The binder covered a mostly helical surface on a vWA domain-containing protein from an unclassified Streptomyces. One helix presented a histidine and a row of aspartates among leucines, and a second offered a tyrosine flanked by basic residues. More acidic residues lay on a nearby loop and strand.

Target sequence: MALSLRKVEESAPALVSLYKKAGESLRRHGIDGQRVAVYLVVDHSGSMKPYYADGSVQALADRVLGLSAQLDDDGRIPVVFFSTDVDAETEIALDDHEGRIERIVAGLGHMGKTSYHLAMDAVIDHYLDSGTDAPALVVFQTDGGPISRPAAERYVCKAARLPLFWQFVGFGDPDSRQFDFLRRLDDLAVPEKRVVDNAGFFHAGRDPRRLPDGELYDRLVSGFPAWLAAARAQGIVRS

Starting nanobody (VHH): EVQLVESGGGVVQPGGSLRLSCVASRIISRINSMAWYRQTPGNQRDWLATINRIDFTAYADSVKGRFTVSRDNAKNTVYLQMNSLRPEDTALYYCRDTRNRYWGQGTLVTVSS

Modelled complex:
């Protein structure tokens, strides 16, 4: 159930264009009427500093808020910041989006490495505590590979039994070997390694702000409809 | 506020074993995902092992096959069984739930002859 355009205009007028472009993308993919729990996971490793400083992370957060407003009616999304561990678990909201990322990060300490599996734990714990039967879309942003490829692989494969779709988004050089793990997600064969294809990956580039909003939304949601159908067929998503 | 307390550290010879415990300071109705870390002076904390609330486990390459994480939900306790200990395992060991941003004092493990 989506927030109305009027509520978005009242709460976050600067995000109205994003809300509309997200809606267009959802209609193109045939999921515009689907209730989805939206999560944002943001890499807080040391290499991410330029992306916090230039507003790339805030821009992604705003884009995901616009998407969430089309998929859920509370105008809020849970956000996990991770490095060596989970550095923060909080929320962002339509009516308090400006400068919100900077305020959260200002209170955080040392920026470590990239423990994908611990960030995934935080999302899974939150989802299970919520008691929702809605499927989840997890927008998982990173600029590098996991600190442990075996742990990340194990988590992706085991999480296929859960009603969460993991959409990974890479910042940086699209050709970097740092993304080798994410580029190889299709090697996790269905049904041999996991019960459904529960993960996707795309690059947002060296300057993620330059990726047009409509293209970003199409990439964020492109894998979700096929996953949702497969997850329902397997009884993973019951709604 | 719930805090996690590490214990079970000590001095052991190479090849020896220790079991560390991580106990909630107050009884909680649910146990989140828990992870073990270690740290030597002047270095960042290294992740070692994780067990989540639906029994996913994972291990860093440096300890896989030697360390085993487990939990006892009735006691709000997570364990780290450390076997075949080596001098390079000497460190301060921490446990942490994945949603808690604070670190405890840790428990010291010294592996020396």
């Amino acid at each position: 159930m989506a927030l109305s355009l009027r509520k978005v205009e009242e709460s976050a007028p600067a995000l109205v264009s994003l809300y509309k472009k997200a809606g267009e993308s959802l209609r193109r993919h045939g999921i515009d009427g689907q209730r989805v729990a939206v999560y944002l996971v943001v890499d807080h490793s040391g290499s991410m500093k330029p992306y916090y400083a230039d507003g790339s992370v805030q821009a992604l957060a705003d884009r995901v808020l616009g998407l969430s407003a089309q998929l859920d009616d509370d105008g809020r999304i849970p956000v996990v910041f991770f490095s060596t561990d989970v550095d923060a678990e909080t929320e962002i909201a339509l009516d308090d989006h400006e400068g919100r990322i900077e305020r959260i990060v200002a209170g955080l300490g040392h920026m470590g490495k990239t423990s994908y599996h611990l960030a995934m734990d935080a999302v899974i714990d939150h989802y299970l505590d919520s008691g929702t039967d809605a499927p989840a879309l997890v927008v998982f942003q990173t600029d590098g590979g996991p600190i442990s490829r075996p742990a990340a692989e194990r988590y992706v494969c085991k999480a296929a039994r859960l009603p969460l779709f993991w959409q990974f988004v890479g910042f940086g050089d699209p050709d970097s070997r740092q993304f080798d793990f994410l580029r190889r997600l299709d090697d996790l064969a269905v049904p041999e390694k996991r019960v459904v294809d529960n993960a996707g990956f795309f690059h947002a580039g060296r300057d993620p702000r330059r990726l047009p909003d409509g293209e970003l939304y199409d990439r964020l949601v492109s894998g979700f409809p096929a996953w949702l159908a497969a997850a329902r067929a397997q009884g993973i998503v019951r709604s | 506020e719930v805090q996690l307390v590490e214990s079970g550290g000590g001095v052991v010879q190479p090849g020896g074993s220790l079991r560390l415990s991580c106990v909630a300071s107050r009884i909680i109705s649910r146990i989140n995902s828990m992870a073990w870390y270690r740290q030597t002076p002047g270095n960042q904390r290294d992740w070692l092992a994780t067990i989540n609330r639906i029994d996913f486990t994972a291990y860093a390459d440096s300890v896989k096959g030697r360390f085993t994480v487990s939990r006892d939900n009735a006691k709000n306790t997570v364990y780290l069984q450390m076997n075949s200990l080596r001098p390079e395992d000497t460190a301060l060991y921490y446990c942490r739930d994945t949603r808690n941003r604070y670190w405890g004092q840790g428990t010291l493990v010294t592996v020396s002859s």

Numbering runs sequentially along each chain and follows no antibody scheme. All structures and outcomes here came from model predictions, and none from experiment.

In the starting design, the binder's CDR1 met the target's Asp121, Asp125 and Asp129. CDR2 stretched from those aspartates across Leu128 and Leu162 to the helix bearing Tyr155, while two CDR3 arginines formed salt bridges with the target's Asp85, Glu89 and Asp129.

## Variant 1: T50D and I54L

With T50D and I54L in CDR2, the nanobody was predicted to bind far more tightly than the starting design. Thr50 had only grazed the target, whereas Asp50 hydrogen-bonded to its His117, a natural partner for a carboxylate. Leu54 rested against the target's Leu128 and Leu162, as Ile54 had.

The pose also shifted. The binder's Asn52 gained packing against the target's Asp121, and framework residues Tyr37 and Trp47 lost contacts. The new histidine bond was a plausible source of the gain, though this pair could not establish that. The variant became the current lead.

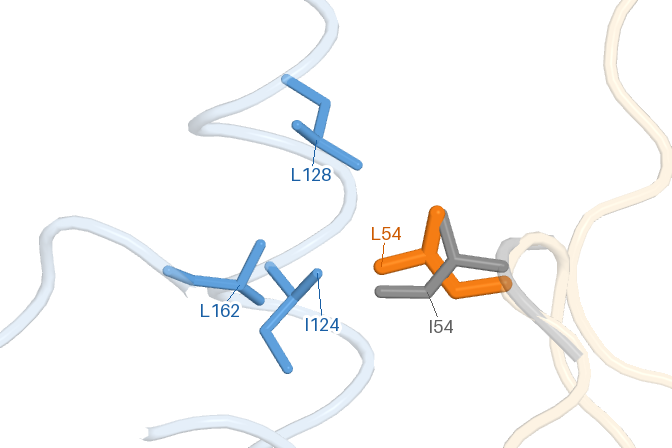
I54L beside the target's Ile124, Leu128 and Leu162, with the old side chain in gray, the new one in orange and target residues in blue. Each close-up shows one of several predicted models, with close polar atoms joined by dashes; a bond that most other predictions lack is treated as absent in the text.

## Variant 2: R53G and F56A

The CDR2 substitutions R53G and F56A scored far below the current lead. Arg53 had formed salt bridges with the target's Asp125 and Asp129 and leaned on Leu128. Phe56 had lain against the target's Tyr155, Lys158 and Ala159. With both large side chains gone, the binder could not be placed reliably, and either loss might have been responsible.

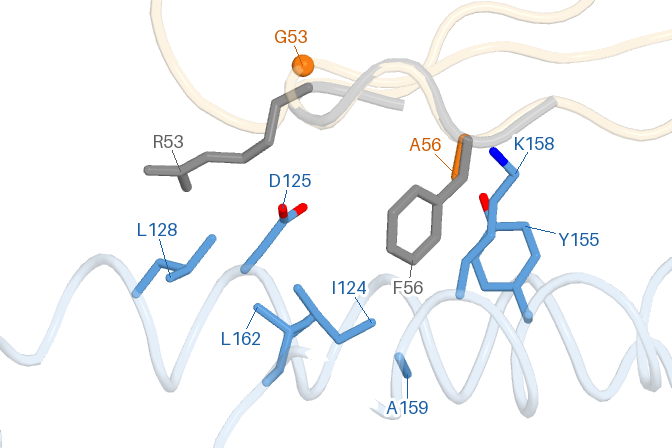
R53G and F56A laid onto the earlier pose, near the target's Asp125, Leu128, Tyr155, Lys158 and Ala159.

## Variant 3: R99N

R99N, in CDR3, was expected to make a much weaker binder. Arg99 had paired with the target's Glu89, Asp121 and Asp125 and packed against Ala122, while Asn99 managed only a hydrogen bond to Asp125. This acidic cluster appeared to need the length and positive charge of arginine.

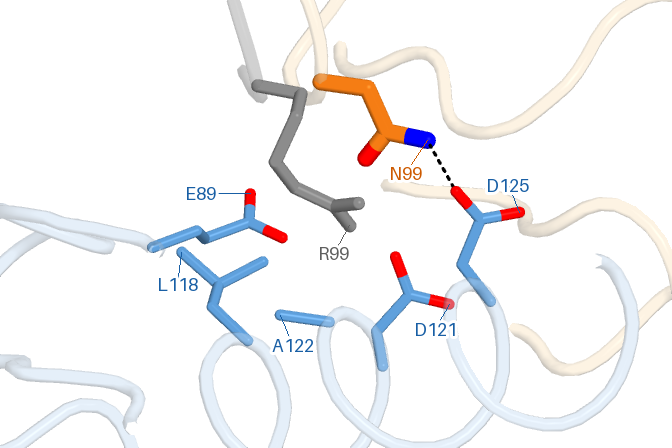
R99N among the target's Glu89, Asp121, Ala122 and Asp125.

## Variant 4: S33T and A58Y

Combining S33T in CDR1 with A58Y in CDR2 gave a variant that scored below the current lead. Thr33 hydrogen-bonded to the target's Asp121, which Ser33 had only brushed. Tyr58 kept the alanine's contact with the target's Ala151, added packing on His117 and Ser148, and hydrogen-bonded to Ser148. These richer contacts did not explain the decline.

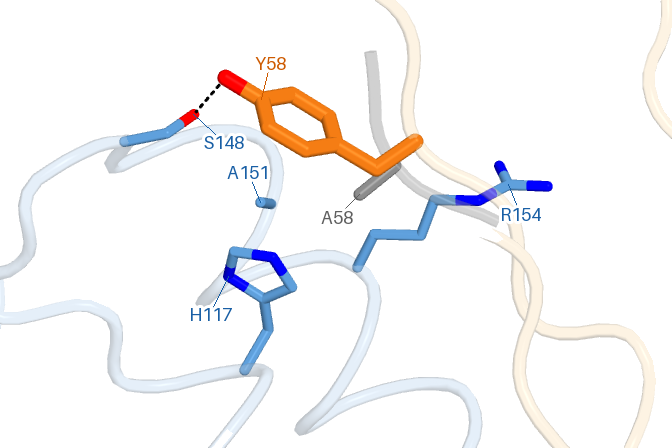
A58Y beside the target's His117, Ser148, Ala151 and Arg154.

## Variant 5: N52M and L54F

Predicted binding was far weaker with N52M and L54F in CDR2. Asn52 had packed against and hydrogen-bonded to the target's Asp121, and Leu54 had sat on its Leu128 and Leu162. No dependable pose emerged for the variant. Methionine cannot donate the amide's hydrogen bond, and phenylalanine may have been too bulky, but the two effects were not separated.

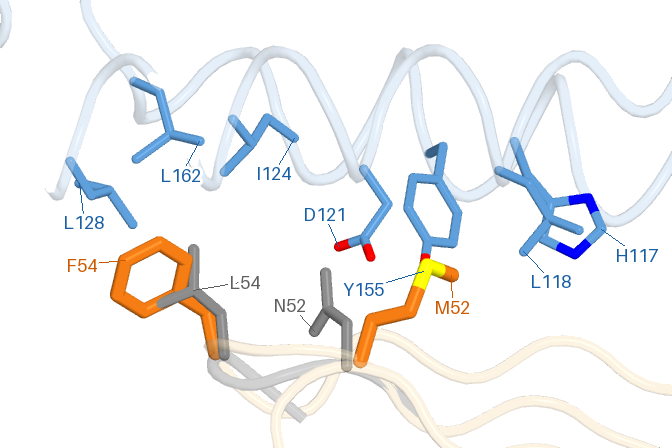
N52M and L54F laid onto the earlier pose, near the target's Asp121, Leu128, Tyr155 and Leu162.

## Variant 6: R101I

The CDR3 substitution R101I scored above the current lead and replaced it. Arg101 had made a salt bridge with the target's Asp87 and a hydrogen bond to the Val86 backbone, whereas Ile101 had no persistent contact. Nearby, the binder's Thr98 now packed on the target's Leu118, and Arg99 on Val86. Giving up the arginine's contacts may have let the loop settle more favorably.

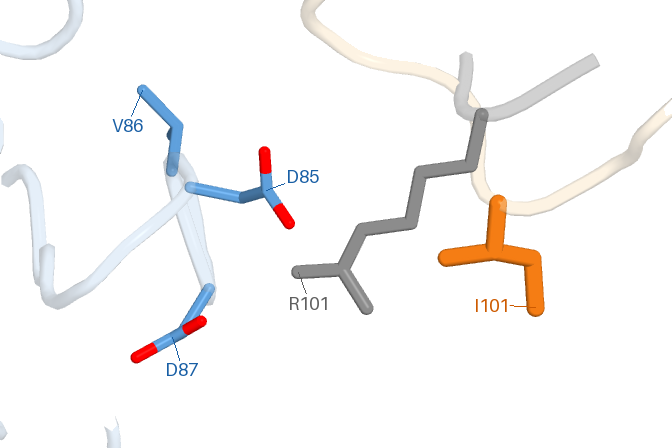
R101I next to the target's Asp85, Val86 and Asp87.

## Variant 7: F56D

With F56D alone, the nanobody was predicted to bind far more weakly. The CDR2 phenylalanine had covered the target's Tyr155, Lys158 and Ala159, and the aspartate variant had no trustworthy pose. Despite its charge, Lys158 apparently served here as part of a packing surface, which a small carboxylate would cover poorly.

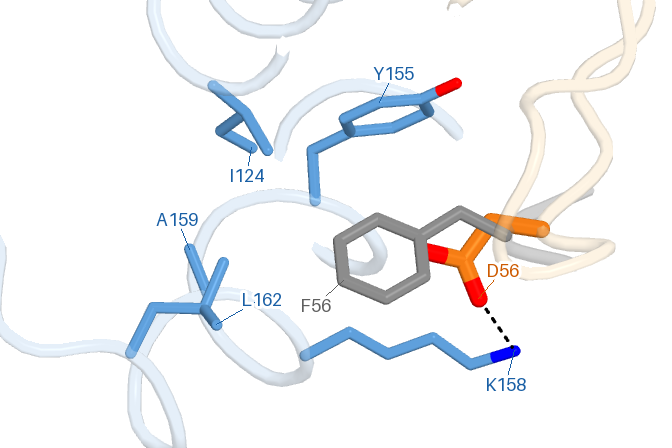
F56D near the target's Ile124, Tyr155, Lys158, Ala159 and Leu162.

## Variant 8: I28S, D55G and T98N

I28S in CDR1, D55G in CDR2 and T98N in CDR3 together yielded what was expected to be a stronger binder. Positions 28 and 55 had no lasting target contact before or after, and Asn98 packed on the target's Leu118 just as Thr98 had.

The differences lay elsewhere. The binder's Ser33 and Asp50 gained packing on the target's Asp121 and His117, respectively, and the Phe56 backbone hydrogen-bonded to Tyr155, while Arg99 lost touch with Val86. An indirect effect on loop shape seemed possible, though no single substitution could be credited. All three were carried forward in the current lead.

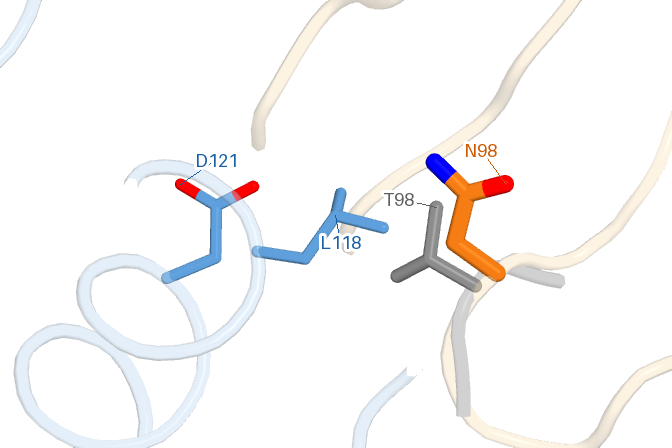
T98N beside the target's Leu118 and Asp121.

## Variant 9: F56W, R99Y and I101M

F56W in CDR2, with R99Y and I101M in CDR3, scored below the current lead. Trp56 kept the phenylalanine's contacts and extended to the target's Ile124 and Leu162. Met101 packed on the target's Asp85, as Ile101 by then did. Tyr99, however, merely grazed Glu89, giving up the arginine's salt bridges to the target's Glu89 and Asp125.

The binder's Leu54 and Thr57 also lost contacts with the target's Leu162 and Arg154. Given variant 3, the missing arginine was a likely cause, leaving tryptophan's own effect unknown.

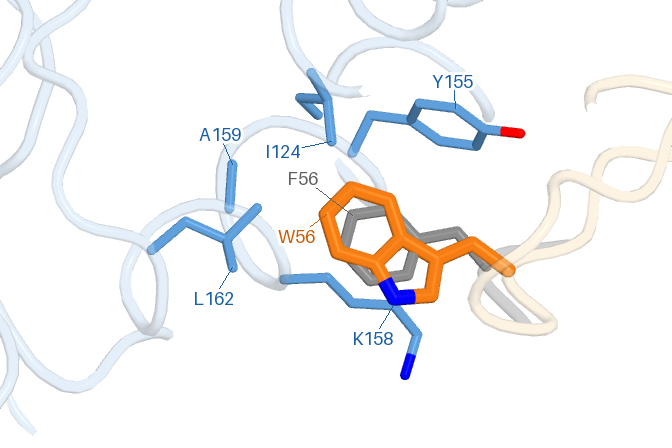
F56W against the target's Ile124, Tyr155, Lys158, Ala159 and Leu162.

## Variant 10: T57D

T57D, in CDR2, scored about level with the current lead, which was retained. Asp57 turned the threonine's side-chain hydrogen bond with the target's Arg154 into a salt bridge, and the backbone hydrogen bond to that arginine persisted. The charge pair may have gained little over the bond it replaced, since water competes well for surface charges.

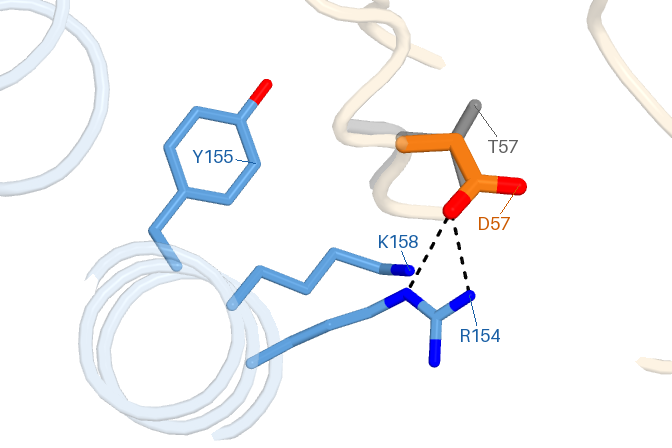
T57D beside the target's Arg154, Tyr155 and Lys158.

## Variant 11: N32H, D50T and T57I

A much weaker binder was expected from N32H in CDR1 plus D50T and T57I in CDR2. His32 only brushed the target's Asp125 and Asp129, where Asn32 had packed on Asp125. Thr50 still touched the target's His117 but lacked the hydrogen bond, and Ile57 held Arg154 through its backbone alone. The Phe56 backbone also lost its bond to the target's Tyr155. Several polar links vanished together, so their shares were unclear.

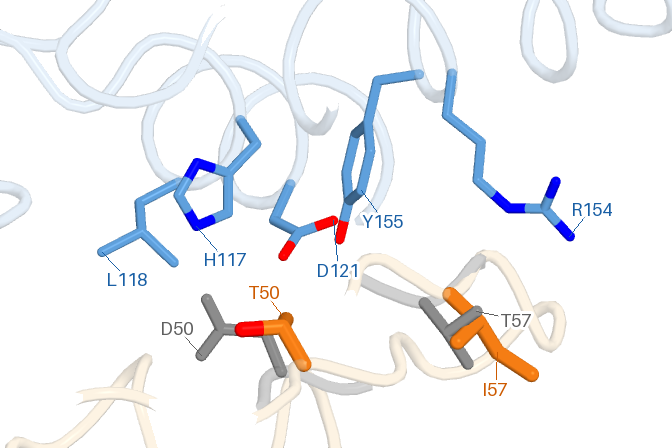
D50T and T57I near the target's His117, Asp121, Arg154 and Tyr155.

## Variant 12: R53N

On its own, R53N in CDR2 was predicted to bind far more weakly. Arg53's salt bridges with the target's Asp125 and Asp129, and its packing on Leu128, gave way to a hydrogen bond with Asp125. The binder's Asn32 and Phe56 lost contacts too. As at position 99, a short neutral amide seemed unable to replace a long cation between acidic residues.

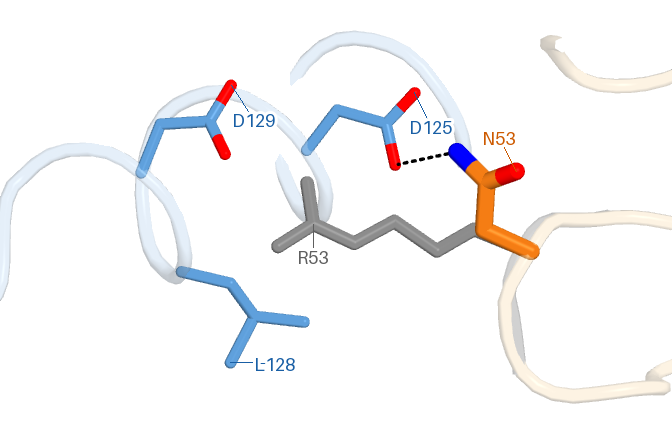
R53N facing the target's Asp125, Leu128 and Asp129.

## Variant 13: D50T

The single CDR2 reversion D50T scored far below the current lead. Threonine kept the packing on the target's His117 but lost the aspartate's hydrogen bond. The binder's Phe56 also lost its backbone bond to the target's Tyr155, and Arg99 its packing on Ala122.

This isolated the value of Asp50, whose bond to the histidine probably helped seat the wider interface. It also suggested that position 50 accounted for much of the change in variants 1 and 11.

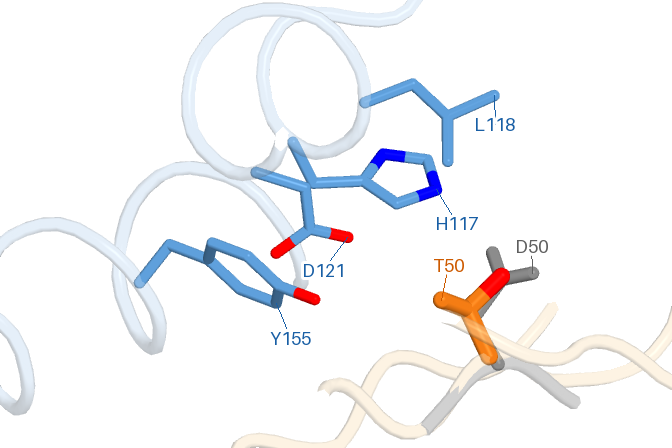
D50T near the target's His117, Leu118, Asp121 and Tyr155.

## Variant 14: N32H and R99Y

Pairing N32H in CDR1 with R99Y in CDR3 was expected to give a weaker binder. His32 packed on the target's Asp125 as Asn32 had. Tyr99 again made only glancing contact with the target's Glu89, without the arginine's salt bridges or its packing on Ala122. The contacts pointed to position 99, although neither substitution was tested alone.

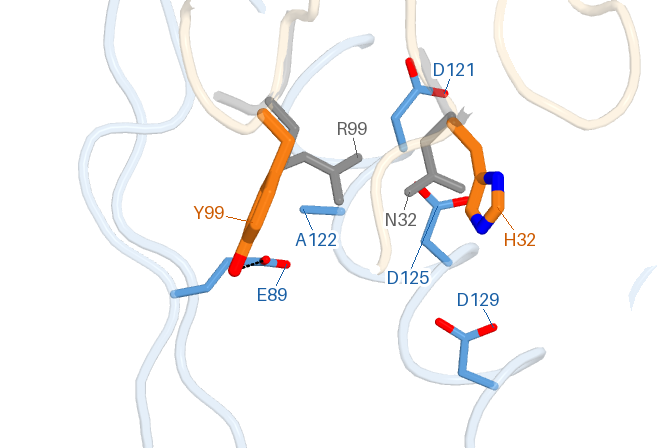
N32H and R99Y near the target's Glu89, Ala122, Asp125 and Asp129.

## Variant 15: T57E and R96Y

The variant carrying T57E in CDR2 and R96Y in CDR3 was predicted to bind more weakly. Glu57 kept the backbone bond to the target's Arg154 but lost the threonine's side-chain bond and formed no salt bridge. Tyr96 hardly reached the target's Asp85, with which Arg96 had formed a salt bridge. Either loss could have outweighed Arg53's added packing on the target's Asp125.

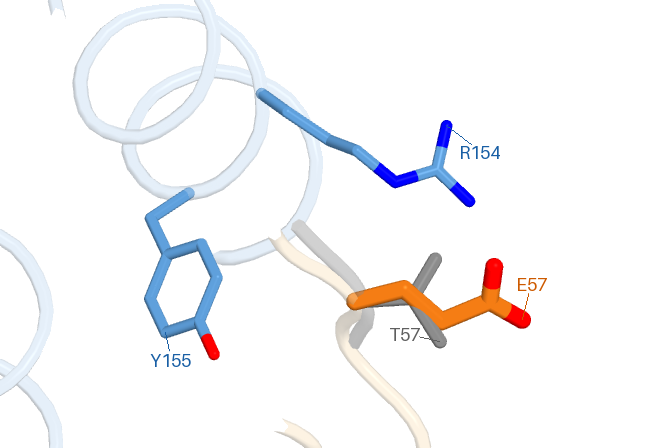
T57E beside the target's Arg154 and Tyr155.

## Variant 16: F56Y and T57Y

With F56Y and T57Y in CDR2, the nanobody scored about the same as the current lead, which stayed in place. Tyr56 preserved the phenylalanine's contacts and added a hydrogen bond to the backbone of the target's Lys158. Tyr57 kept both of the threonine's bonds to the target's Arg154 and also packed against it. Retaining the ring and the existing bonds seemed sufficient, and the extra contacts brought no evident gain.

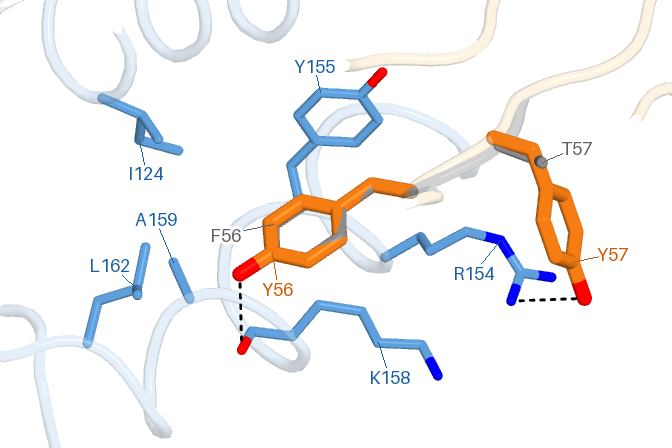
F56Y and T57Y against the target's Arg154, Tyr155, Lys158 and Ala159.

## Variant 17: F56L, R96H and R99Q

F56L in CDR2, together with R96H and R99Q in CDR3, scored far below the current lead. The substitutions removed the ring that had covered the target's Tyr155 and the arginines that had paired with its Asp85, Glu89 and Asp125. The pose became too uncertain to read new contacts or apportion the loss.

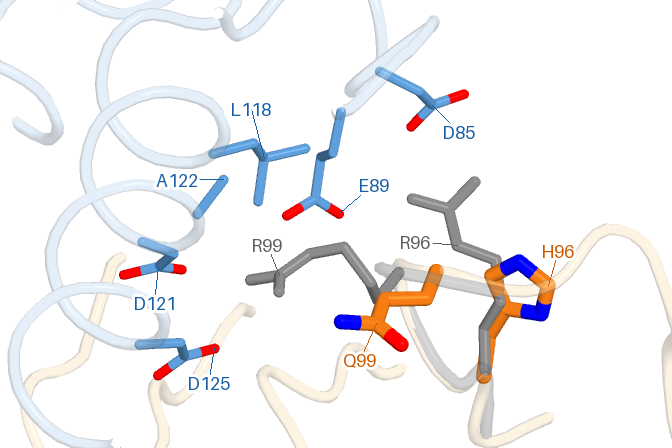
R96H and R99Q laid onto the earlier pose, near the target's Asp85, Glu89, Asp121 and Asp125.

## The resulting design

Variant 8 was the best design overall, carrying I28S, T50D, I54L, D55G, T98N and R101I. Its interface was modelled with confidence, and it was predicted to bind far more tightly than the starting nanobody.

Final sequence: EVQLVESGGGVVQPGGSLRLSCVASRISSRINSMAWYRQTPGNQRDWLADINRLGFTAYADSVKGRFTVSRDNAKNTVYLQMNSLRPEDTALYYCRDNRNIYWGQGTLVTVSS

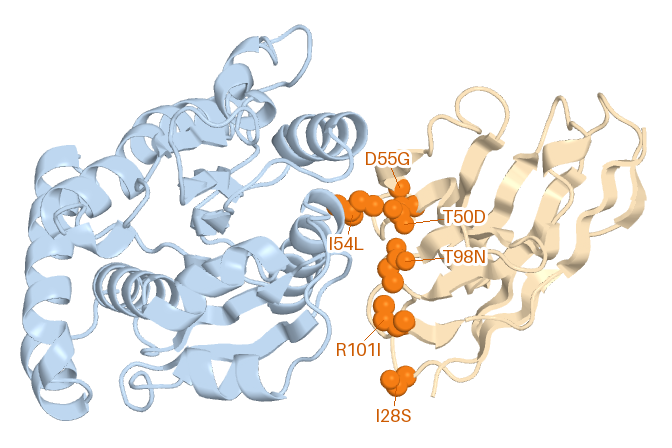
The whole final complex, with the target in pale blue, the binder in pale orange and side chains that differ from the start as orange spheres.

## What the predictions favored

The clearest preferences, each supported by a single substitution, lay at four binder positions. The predictions favored Asp50 for its hydrogen bond to the target's His117, Arg53 to span Asp125 and Asp129, and Arg99 to span Glu89 and Asp125. At position 56 they favored an aromatic ring over the target's Tyr155, Lys158 and Ala159, with phenylalanine in the final design and tyrosine tolerated alongside T57Y.

Support was less direct for Asn52 at the target's Asp121, Leu54 on Leu128 and Leu162, and Arg96 at Asp85, because these were only changed in combination. Binder position 57 accepted several side chains that kept polar contact with the target's Arg154, and position 101 favored isoleucine over arginine.

The changes to avoid were neutral replacements for Arg53 or Arg99, threonine in place of Asp50, and a small acidic residue at position 56. Extra bulk and extra contacts did not by themselves improve predicted binding.